A nanobody against arsenate reductase ArsC

The target, arsenate reductase ArsC from Methanoregula: MKTVLFICSFNSVRSQIAEGLLNTRCPDRYRAFSAGVAPGGLSPHAVAVMDDVGIDISLQKSKKLTVFSTTRFDYIITMCDHVKLAAATSFPSGGTRVHRHFDTPSEVREDKTAILTDFRTLRDDIDAWLTKIFPDCPKQGT

The starting nanobody (VHH): DVQLQASGGGSVQAGGSLRLSCVASQNISRFDLVGWYRQVPGSQRERVALIFNGRPRYAGSVEGRFTISRDNAKNSIYLQMNNLKPEDSAVYYCRAINSGSYWGQGTQVTVSS

Backbone model:
């Protein structure tokens, strides 16, 4: 069982989606966690689009990196450019480092359907990216 | 800061119905997502139903039997539970989410065979 920490700025959207996807895809091989530099609370839009694919992330928590200050991870995965330095400082001797910047869609559009469409696109992009990082984890239903 | 108060639990025979209520101390219309969860002792809480953008969503085990609703004028969230089964026995918690997450204290539902 290998441990994986996903990090983004607010731990509201990107890293929460990644945590949910990996823990569902590969629970026998990987245990995923997530954290942020400045926790902003779990996004309702992230909850909704993950529910669309049968994954309940509503019990996941938005939390600071410092909750893991004494934890070692096999993978440290940064999901926005602004957290790379904070991740390196917090986990200086941690395991495998992976980085990819994702933009978080706006949550303040008038068209709420367009918000969900943008969040679904982000979810699917993260899912495709996780397939590249963890090729020993088949997608659900394969 | 909001407080949620859940009520309406009780004991019922299998096949029976209960209606849970959850009253918020503040205007519930500000919450993008509201829902009901349940927990059996020794297990993790599980999602039962939620509403997002006026669209209800259900766990597969309760779909067709439970109905979630919200009444913003009364600052309330409801769960109508029909055709109850012994496996529905749990403590039921209401929840409201925006940038923060708030839980009710729970109400016990016991379904006897």
């Amino acid at each position: 069982m290998k441990t994986v920490l996903f990090i983004c700025s607010f731990n509201s959207v990107r890293s929460q989606i990644a945590e949910g996807l990996l823990n569902t895809r590969c629970p026998d091989r990987y245990r995923a966690f997530s954290a942020g530099v400045a926790p902003g609370g779990l996004s309702p839009h992230a909850v909704a689009v993950m529910d669309d694919v049968g994954i309940d992330i509503s019990l996941q928590k938005s939390k600071k990196l410092t909750v893991f200050s004494t934890t070692r991870f096999d993978y440290i995965i940064t999901m926005c450019d602004h957290v790379k330095l904070a991740a390196a400082t917090s986990f200086p001797s941690g395991g495998t480092r992976v980085h990819r910047h994702f933009d978080t869609p706006s949550e303040v559009r008038e068209d709420k359907t367009a918000i969900l469409t943008d969040f679904r696109t982000l979810r699917d992009d993260i899912d495709a990216w996780l397939t590249k990082i963890f090729p020993d984890c088949p997608k659900q239903g394969t | 800061d909001v407080q949620l108060q859940a009520s309406g639990g009780g004991s019922v025979q299998a096949g029976g119905s209960l209606r849970l209520s959850c009253v918020a101390s503040q205007n519930i219309s500000r919450f993008d997502l509201v829902g009901w969860y349940r927990q059996v002792p020794g297990s993790q809480r599980e999602r039962v139903a939620l509403i997002f953008n006026g669209r209800p969503r259900y766990a597969g085990s309760v779909e067709g039997r439970f109905t979630i609703s919200r009444d913003n004028a009364k600052n309330s969230i409801y769960l109508q539970m029909n055709n109850l089964k012994p496996e529905d026995s749990a403590v039921y918690y209401c929840r409201a989410i925006n940038s923060g997450s708030y839980w009710g204290q729970g109400t016990q539902v016991t379904v006897s065979s």

All structures and binding outcomes described here were computed predictions, and none was measured in the laboratory. Residues are numbered sequentially along each chain, not by an antibody scheme.

The site centred on a target helix carrying Pro44, His45, Val47 and Ala48, followed by the acidic Asp51 and Asp52. The nanobody covered the first group with Asp32 and Leu33 of CDR1, Phe52 of CDR2 and Ile97 of CDR3, while its Arg47 and Arg57 formed salt bridges with the acids. Its Tyr37, Arg95 and Trp103 met a neighbouring target loop at Ser58 and Leu59.

The first candidate changed the nanobody's Arg95 to Tyr and was predicted to impair binding. The arginine had donated a hydrogen bond to the backbone of target Ser58. With tyrosine there, the nanobody could not be placed reliably, and the starting design remained the current lead.

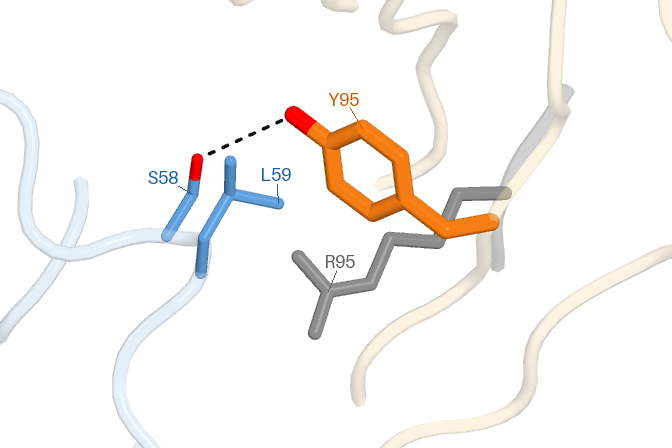
Arg95 to Tyr beside target Ser58 and Leu59, with the old side chain gray, the new one orange and target residues blue. In every panel, a dashed line is a polar contact in that particular model; the text goes by what most predictions agree on, which may be fewer bonds.

Mutating Ser99 to Tyr in CDR3 was predicted to improve binding. Serine had only grazed target Gly40 and Gly41. Tyrosine lay against Ser12, Glu107 and the stretch from Gly41 to Pro44, hydrogen-bonding to Glu107 and pairing its backbone with that of Leu42. A broad ring probably suited this glycine-containing loop well enough to outweigh the loss of contact between nanobody Ile97 and target Pro44. This candidate became the current lead.

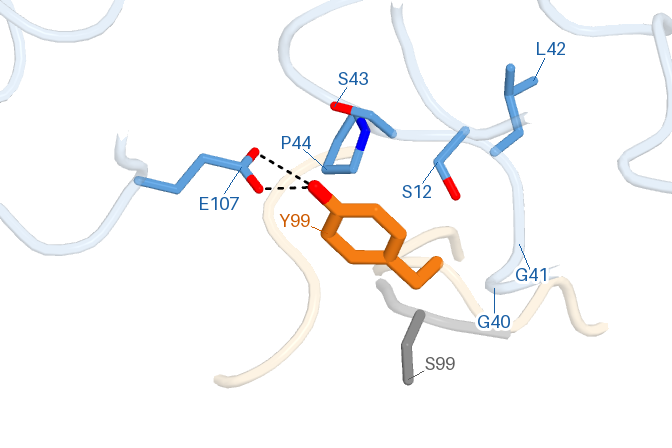
Ser99 to Tyr, with target Ser12, Gly40 through Pro44, and Glu107.

Next door in CDR3, Asn98 to Leu was predicted to diminish binding greatly. Asparagine had just brushed target Pro44, leucine found no lasting partner, and the nanobody's Tyr99 stopped packing against target Leu42. These small changes did not explain so large a loss.

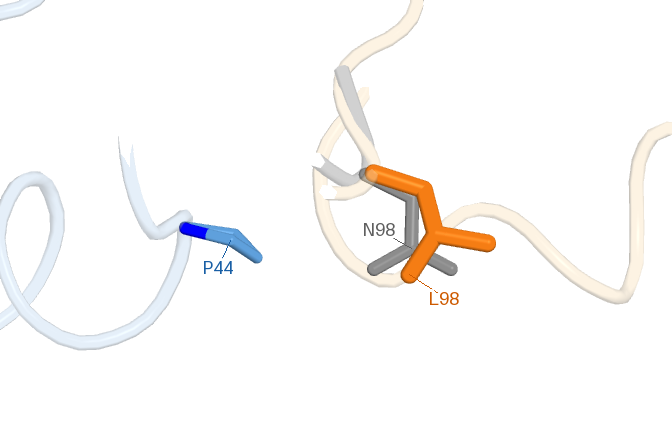
Asn98 to Leu near target Pro44.

In CDR1, Asp32 to Ile was predicted to impair binding. Both side chains rested on target Pro44, so the contacts offered no clear reason.

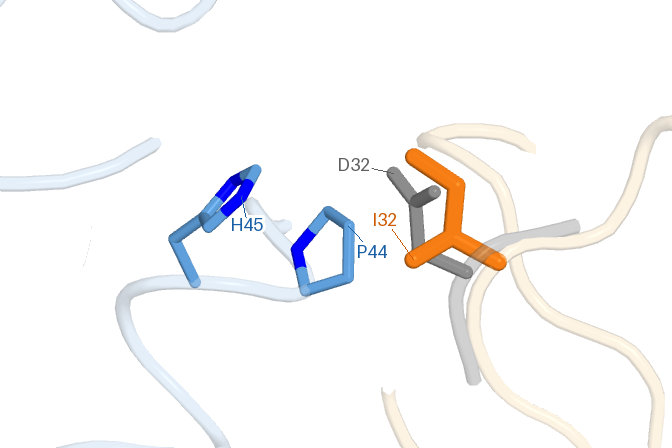
Asp32 to Ile beside target Pro44 and His45.

Changing Phe52 to Leu in CDR2 left predicted binding about the same. The ring had spanned target Pro44, His45, Ala48 and Leu116, whereas leucine touched Ala48 and Asp51. A new salt bridge from nanobody Asp32 to target Lys112 may have compensated. The current lead kept phenylalanine.

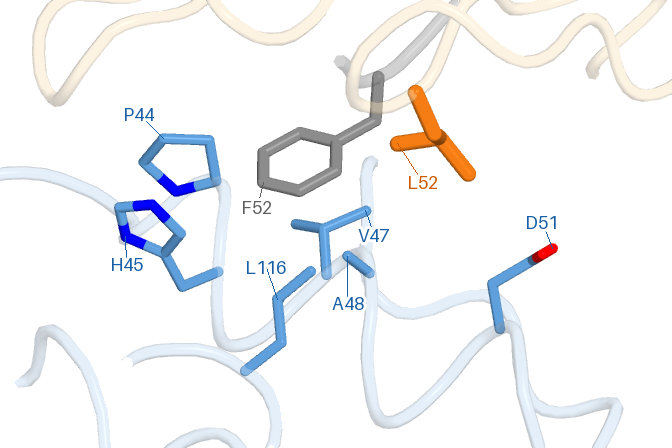
Phe52 to Leu, with target Pro44, His45, Ala48, Asp51 and Leu116.

The next candidate combined Arg55 to Asn in CDR2 with Tyr99 to Phe, and predicted binding was essentially unchanged. The first mutation removed a positive charge near target Arg120. The second preserved much of the ring's packing and the backbone bond to target Leu42, but gave up the hydrogen bond to Glu107. A gain and a loss may have cancelled, or neither mattered much. The pair was not carried forward.

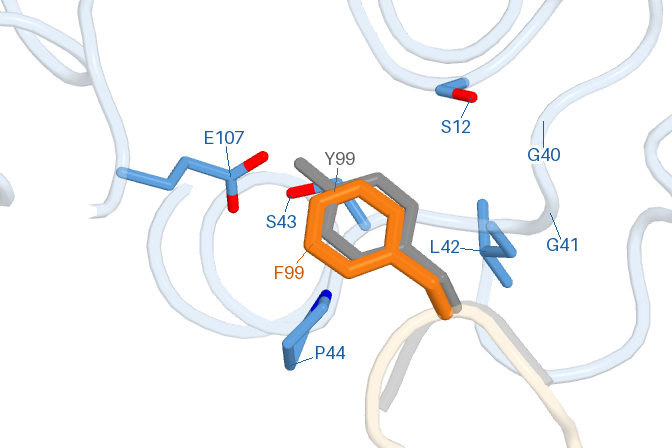
Tyr99 to Phe, with target Gly40 through Pro44 and Glu107.

Arg95 to Tyr, now made in the presence of Tyr99, was predicted to impair binding severely. It again removed the side chain bonded to target Ser58, and again no dependable arrangement of the complex emerged.

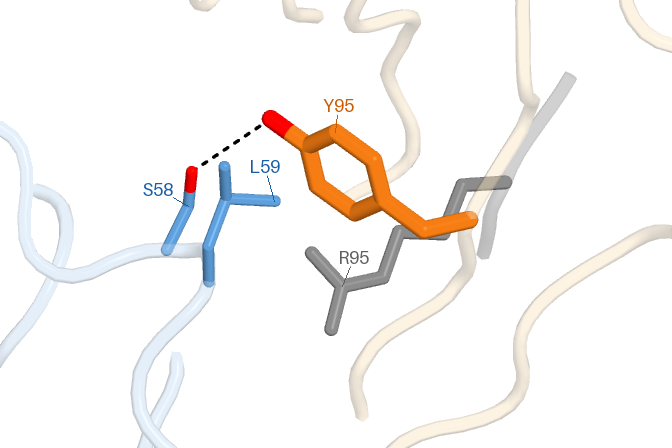
Arg95 to Tyr near target Ser58 and Leu59.

Together, Asp32 to Pro and Arg95 to Phe were predicted to diminish binding sharply. The nanobody sat differently, with Phe95 against target Pro44, the bond to Ser58 gone, and Pro32 lacking the contact that aspartate had made with Pro44. The loss could not be apportioned between the mutations.

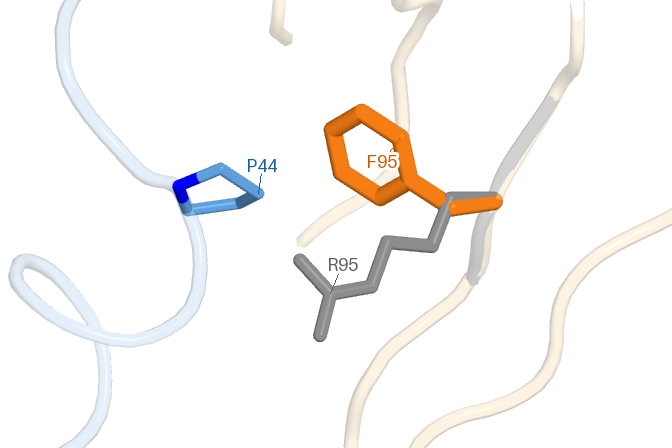
Arg95 to Phe near target Pro44, with the old nanobody laid onto the new pose.

Pairing Arg95 to Ser with Tyr99 to Trp was predicted to impair binding. The short serine made no consistent contact, and tryptophan retained only the backbone bond to target Leu42. The nanobody's Tyr37 also let go of target Ser58 and Leu59, and its Leu33 of Pro44. New contacts from its Arg45 and Ile97 apparently did not make up the difference.

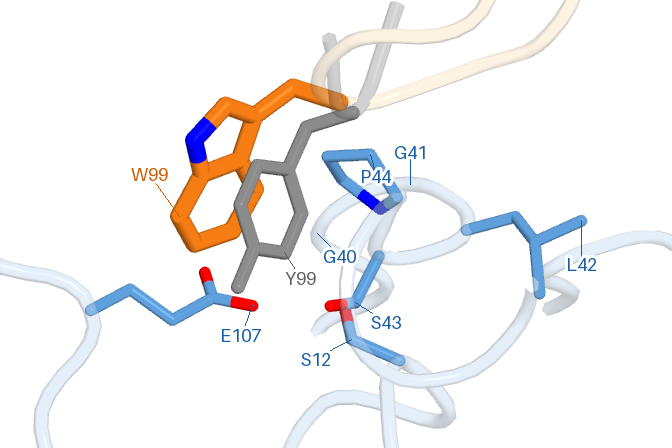
Tyr99 to Trp, with target Ser12, Gly40 through Pro44, and Glu107.

On its own, Tyr99 to Gln was predicted to diminish binding. Although glutamine can form hydrogen bonds, it merely skimmed target Gly40 and Gly41. Nanobody Ile97 returned to target Pro44, much as in the starting design.

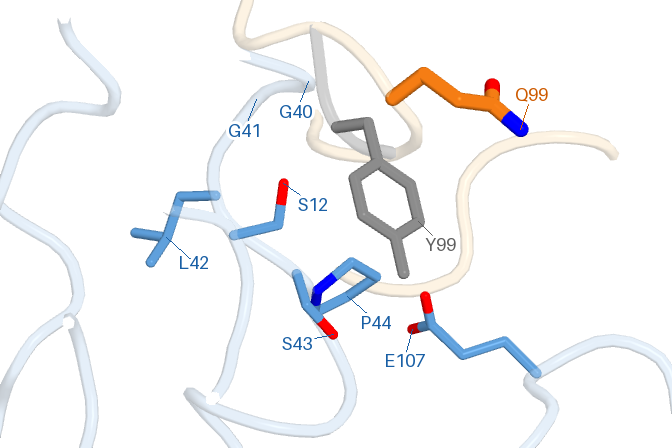
Tyr99 to Gln beside target Gly40 through Pro44 and Glu107.

Removing the side chain, Tyr99 to Gly, was likewise predicted to impair binding. Only glancing contact with target Gly40, Gly41 and Leu42 survived. Even the backbone hydrogen bond disappeared, suggesting that an aromatic side chain helped hold the main chain in place.

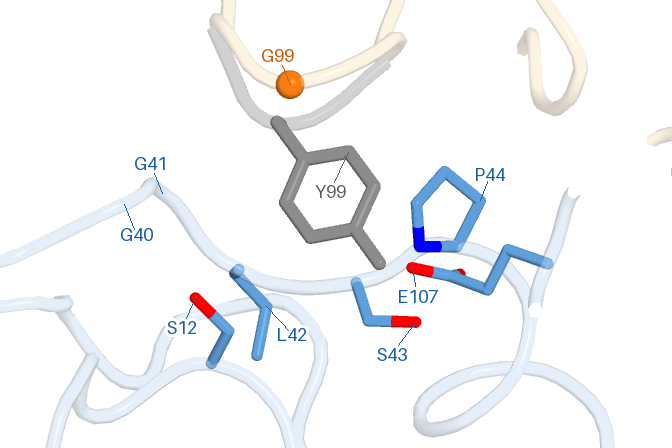
Tyr99 to Gly beside target Gly40 through Pro44 and Glu107.

Arg95 to Phe, this time alone, was predicted to diminish binding greatly. A phenyl ring cannot replace the hydrogen bond to target Ser58, and the nanobody's placement became uncertain. This mutation was therefore damaging even without Pro32.

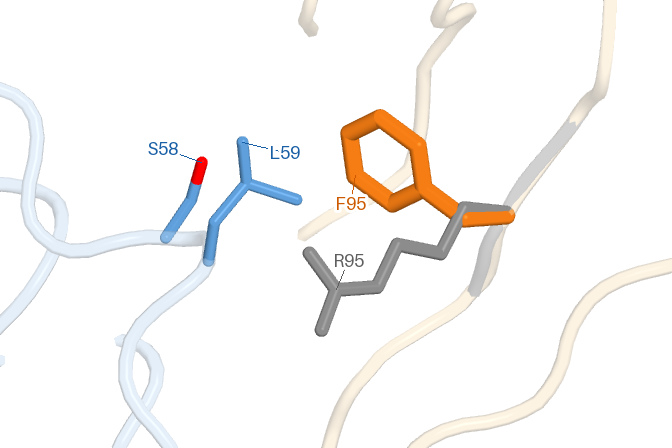
Arg95 to Phe near target Ser58 and Leu59, with the variant laid onto the earlier design's pose.

In CDR1, Leu33 to Asp was predicted to impair binding severely. Leucine had covered target Pro44 and Val47, and with aspartate no trustworthy binding mode was found. Burying a charge against these nonpolar side chains was probably too costly.

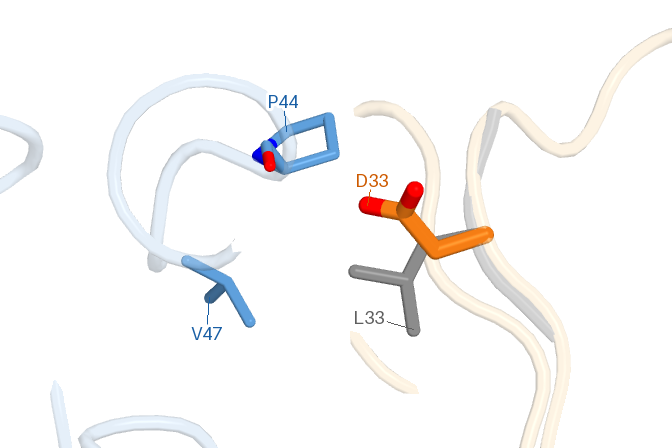
Leu33 to Asp near target Pro44 and Val47, with the variant laid onto the earlier design's pose.

The mutation Phe52 to Tyr was predicted to boost binding greatly. The ring kept its contacts with target Pro44, His45, Ala48 and Leu116 and added a hydrogen bond to His45. Elsewhere, nanobody Asp32 formed a salt bridge with target Lys112, Asn53 leaned on the same lysine, and Tyr99 gained a hydrogen bond to target Ser43. The added hydroxyl seemed to supply a polar anchor without sacrificing packing. This candidate, carrying Tyr52 and Tyr99, became the current lead.

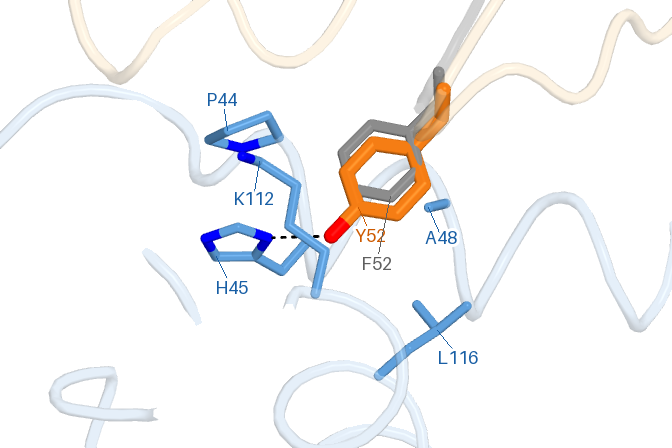
Phe52 to Tyr, with target Pro44, His45, Ala48, Lys112 and Leu116.

Predicted binding held roughly steady with Ile97 to Phe in CDR3. The larger side chain reached beyond target Pro44 to Leu42, Ser43 and Val47, but nanobody Tyr99 lost touch with target Ser12. Wider contact brought no evident benefit, and isoleucine was retained.

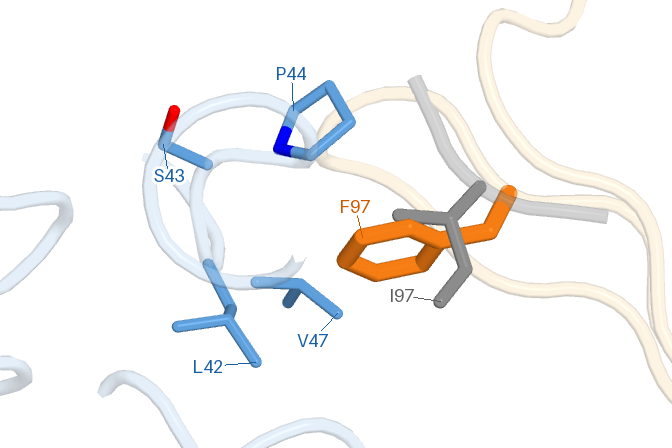
Ile97 to Phe, with target Leu42, Ser43, Pro44 and Val47.

Two CDR2 mutations, Leu50 to Lys and Asn53 to Asp, were together predicted to improve binding. Leucine had scarcely reached target Val47. Lysine lay along Val47 and Ser58 and formed salt bridges with Asp51 and Asp56, while nanobody Arg47 and Arg57 lost their bridges to Asp51 and Arg55 came near the like charge of target Arg120. Nanobody Asp53 stayed against target Lys112, now with a complementary charge. Better charge matching plausibly explained the gain, though neither mutation was tried alone. Both passed into the current lead.

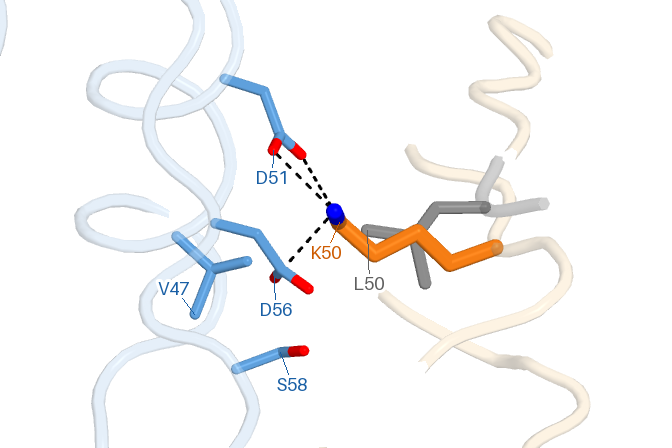
Leu50 to Lys, with target Val47, Asp51, Asp56 and Ser58.

Changing Tyr52 to Ile was predicted to diminish binding sharply. The branched side chain touched target Val47, Ala48 and Asp51, abandoning Pro44, Leu116 and the hydrogen bond to His45. Nanobody Leu33, Lys50 and Asp53 also lost packing contacts, and new salt bridges from Arg55 and Arg57 to target Asp51 apparently could not compensate.

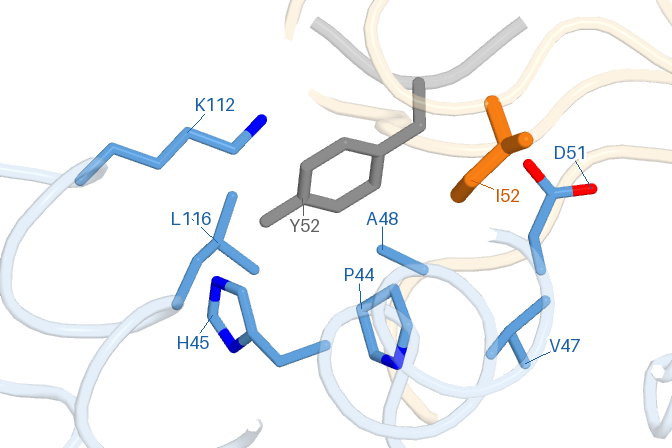
Tyr52 to Ile, with target Pro44, His45, Val47, Ala48, Asp51 and Leu116.

The best design overall carried Leu50 to Lys, Phe52 to Tyr, Asn53 to Asp and Ser99 to Tyr. Its interface was modelled with confidence, and the mutations together were predicted to improve binding greatly over the start.

Its sequence: DVQLQASGGGSVQAGGSLRLSCVASQNISRFDLVGWYRQVPGSQRERVAKIYDGRPRYAGSVEGRFTISRDNAKNSIYLQMNNLKPEDSAVYYCRAINYGSYWGQGTQVTVSS

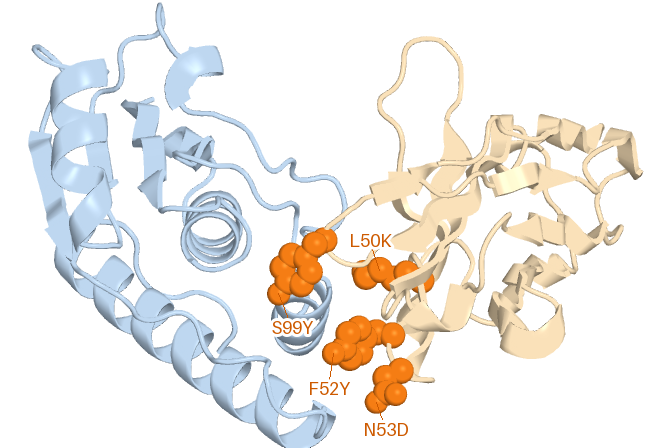
The whole final complex, with the target pale blue, the nanobody pale orange and the side chains that differ from the start as orange spheres.

For this target, the predictions favored two binder tyrosines around Pro44. Tyr52 covered the helix and hydrogen-bonded to target His45, outperforming phenylalanine and isoleucine. Tyr99 lay along the preceding target loop and reached Glu107. Phenylalanine appeared tolerable at 99, though it was tried only in a pair, while serine, glutamine and glycine fared worse. The predictions also favored keeping nonpolar Leu33 over target Pro44 and Val47, keeping Arg95 as a donor to the backbone of target Ser58, and combining Lys50 near the target's aspartates with Asp53 near its Lys112. The binder changes they argued against were an aromatic ring at 95, an acid at 33, leucine at 98 and isoleucine at 32 or 52.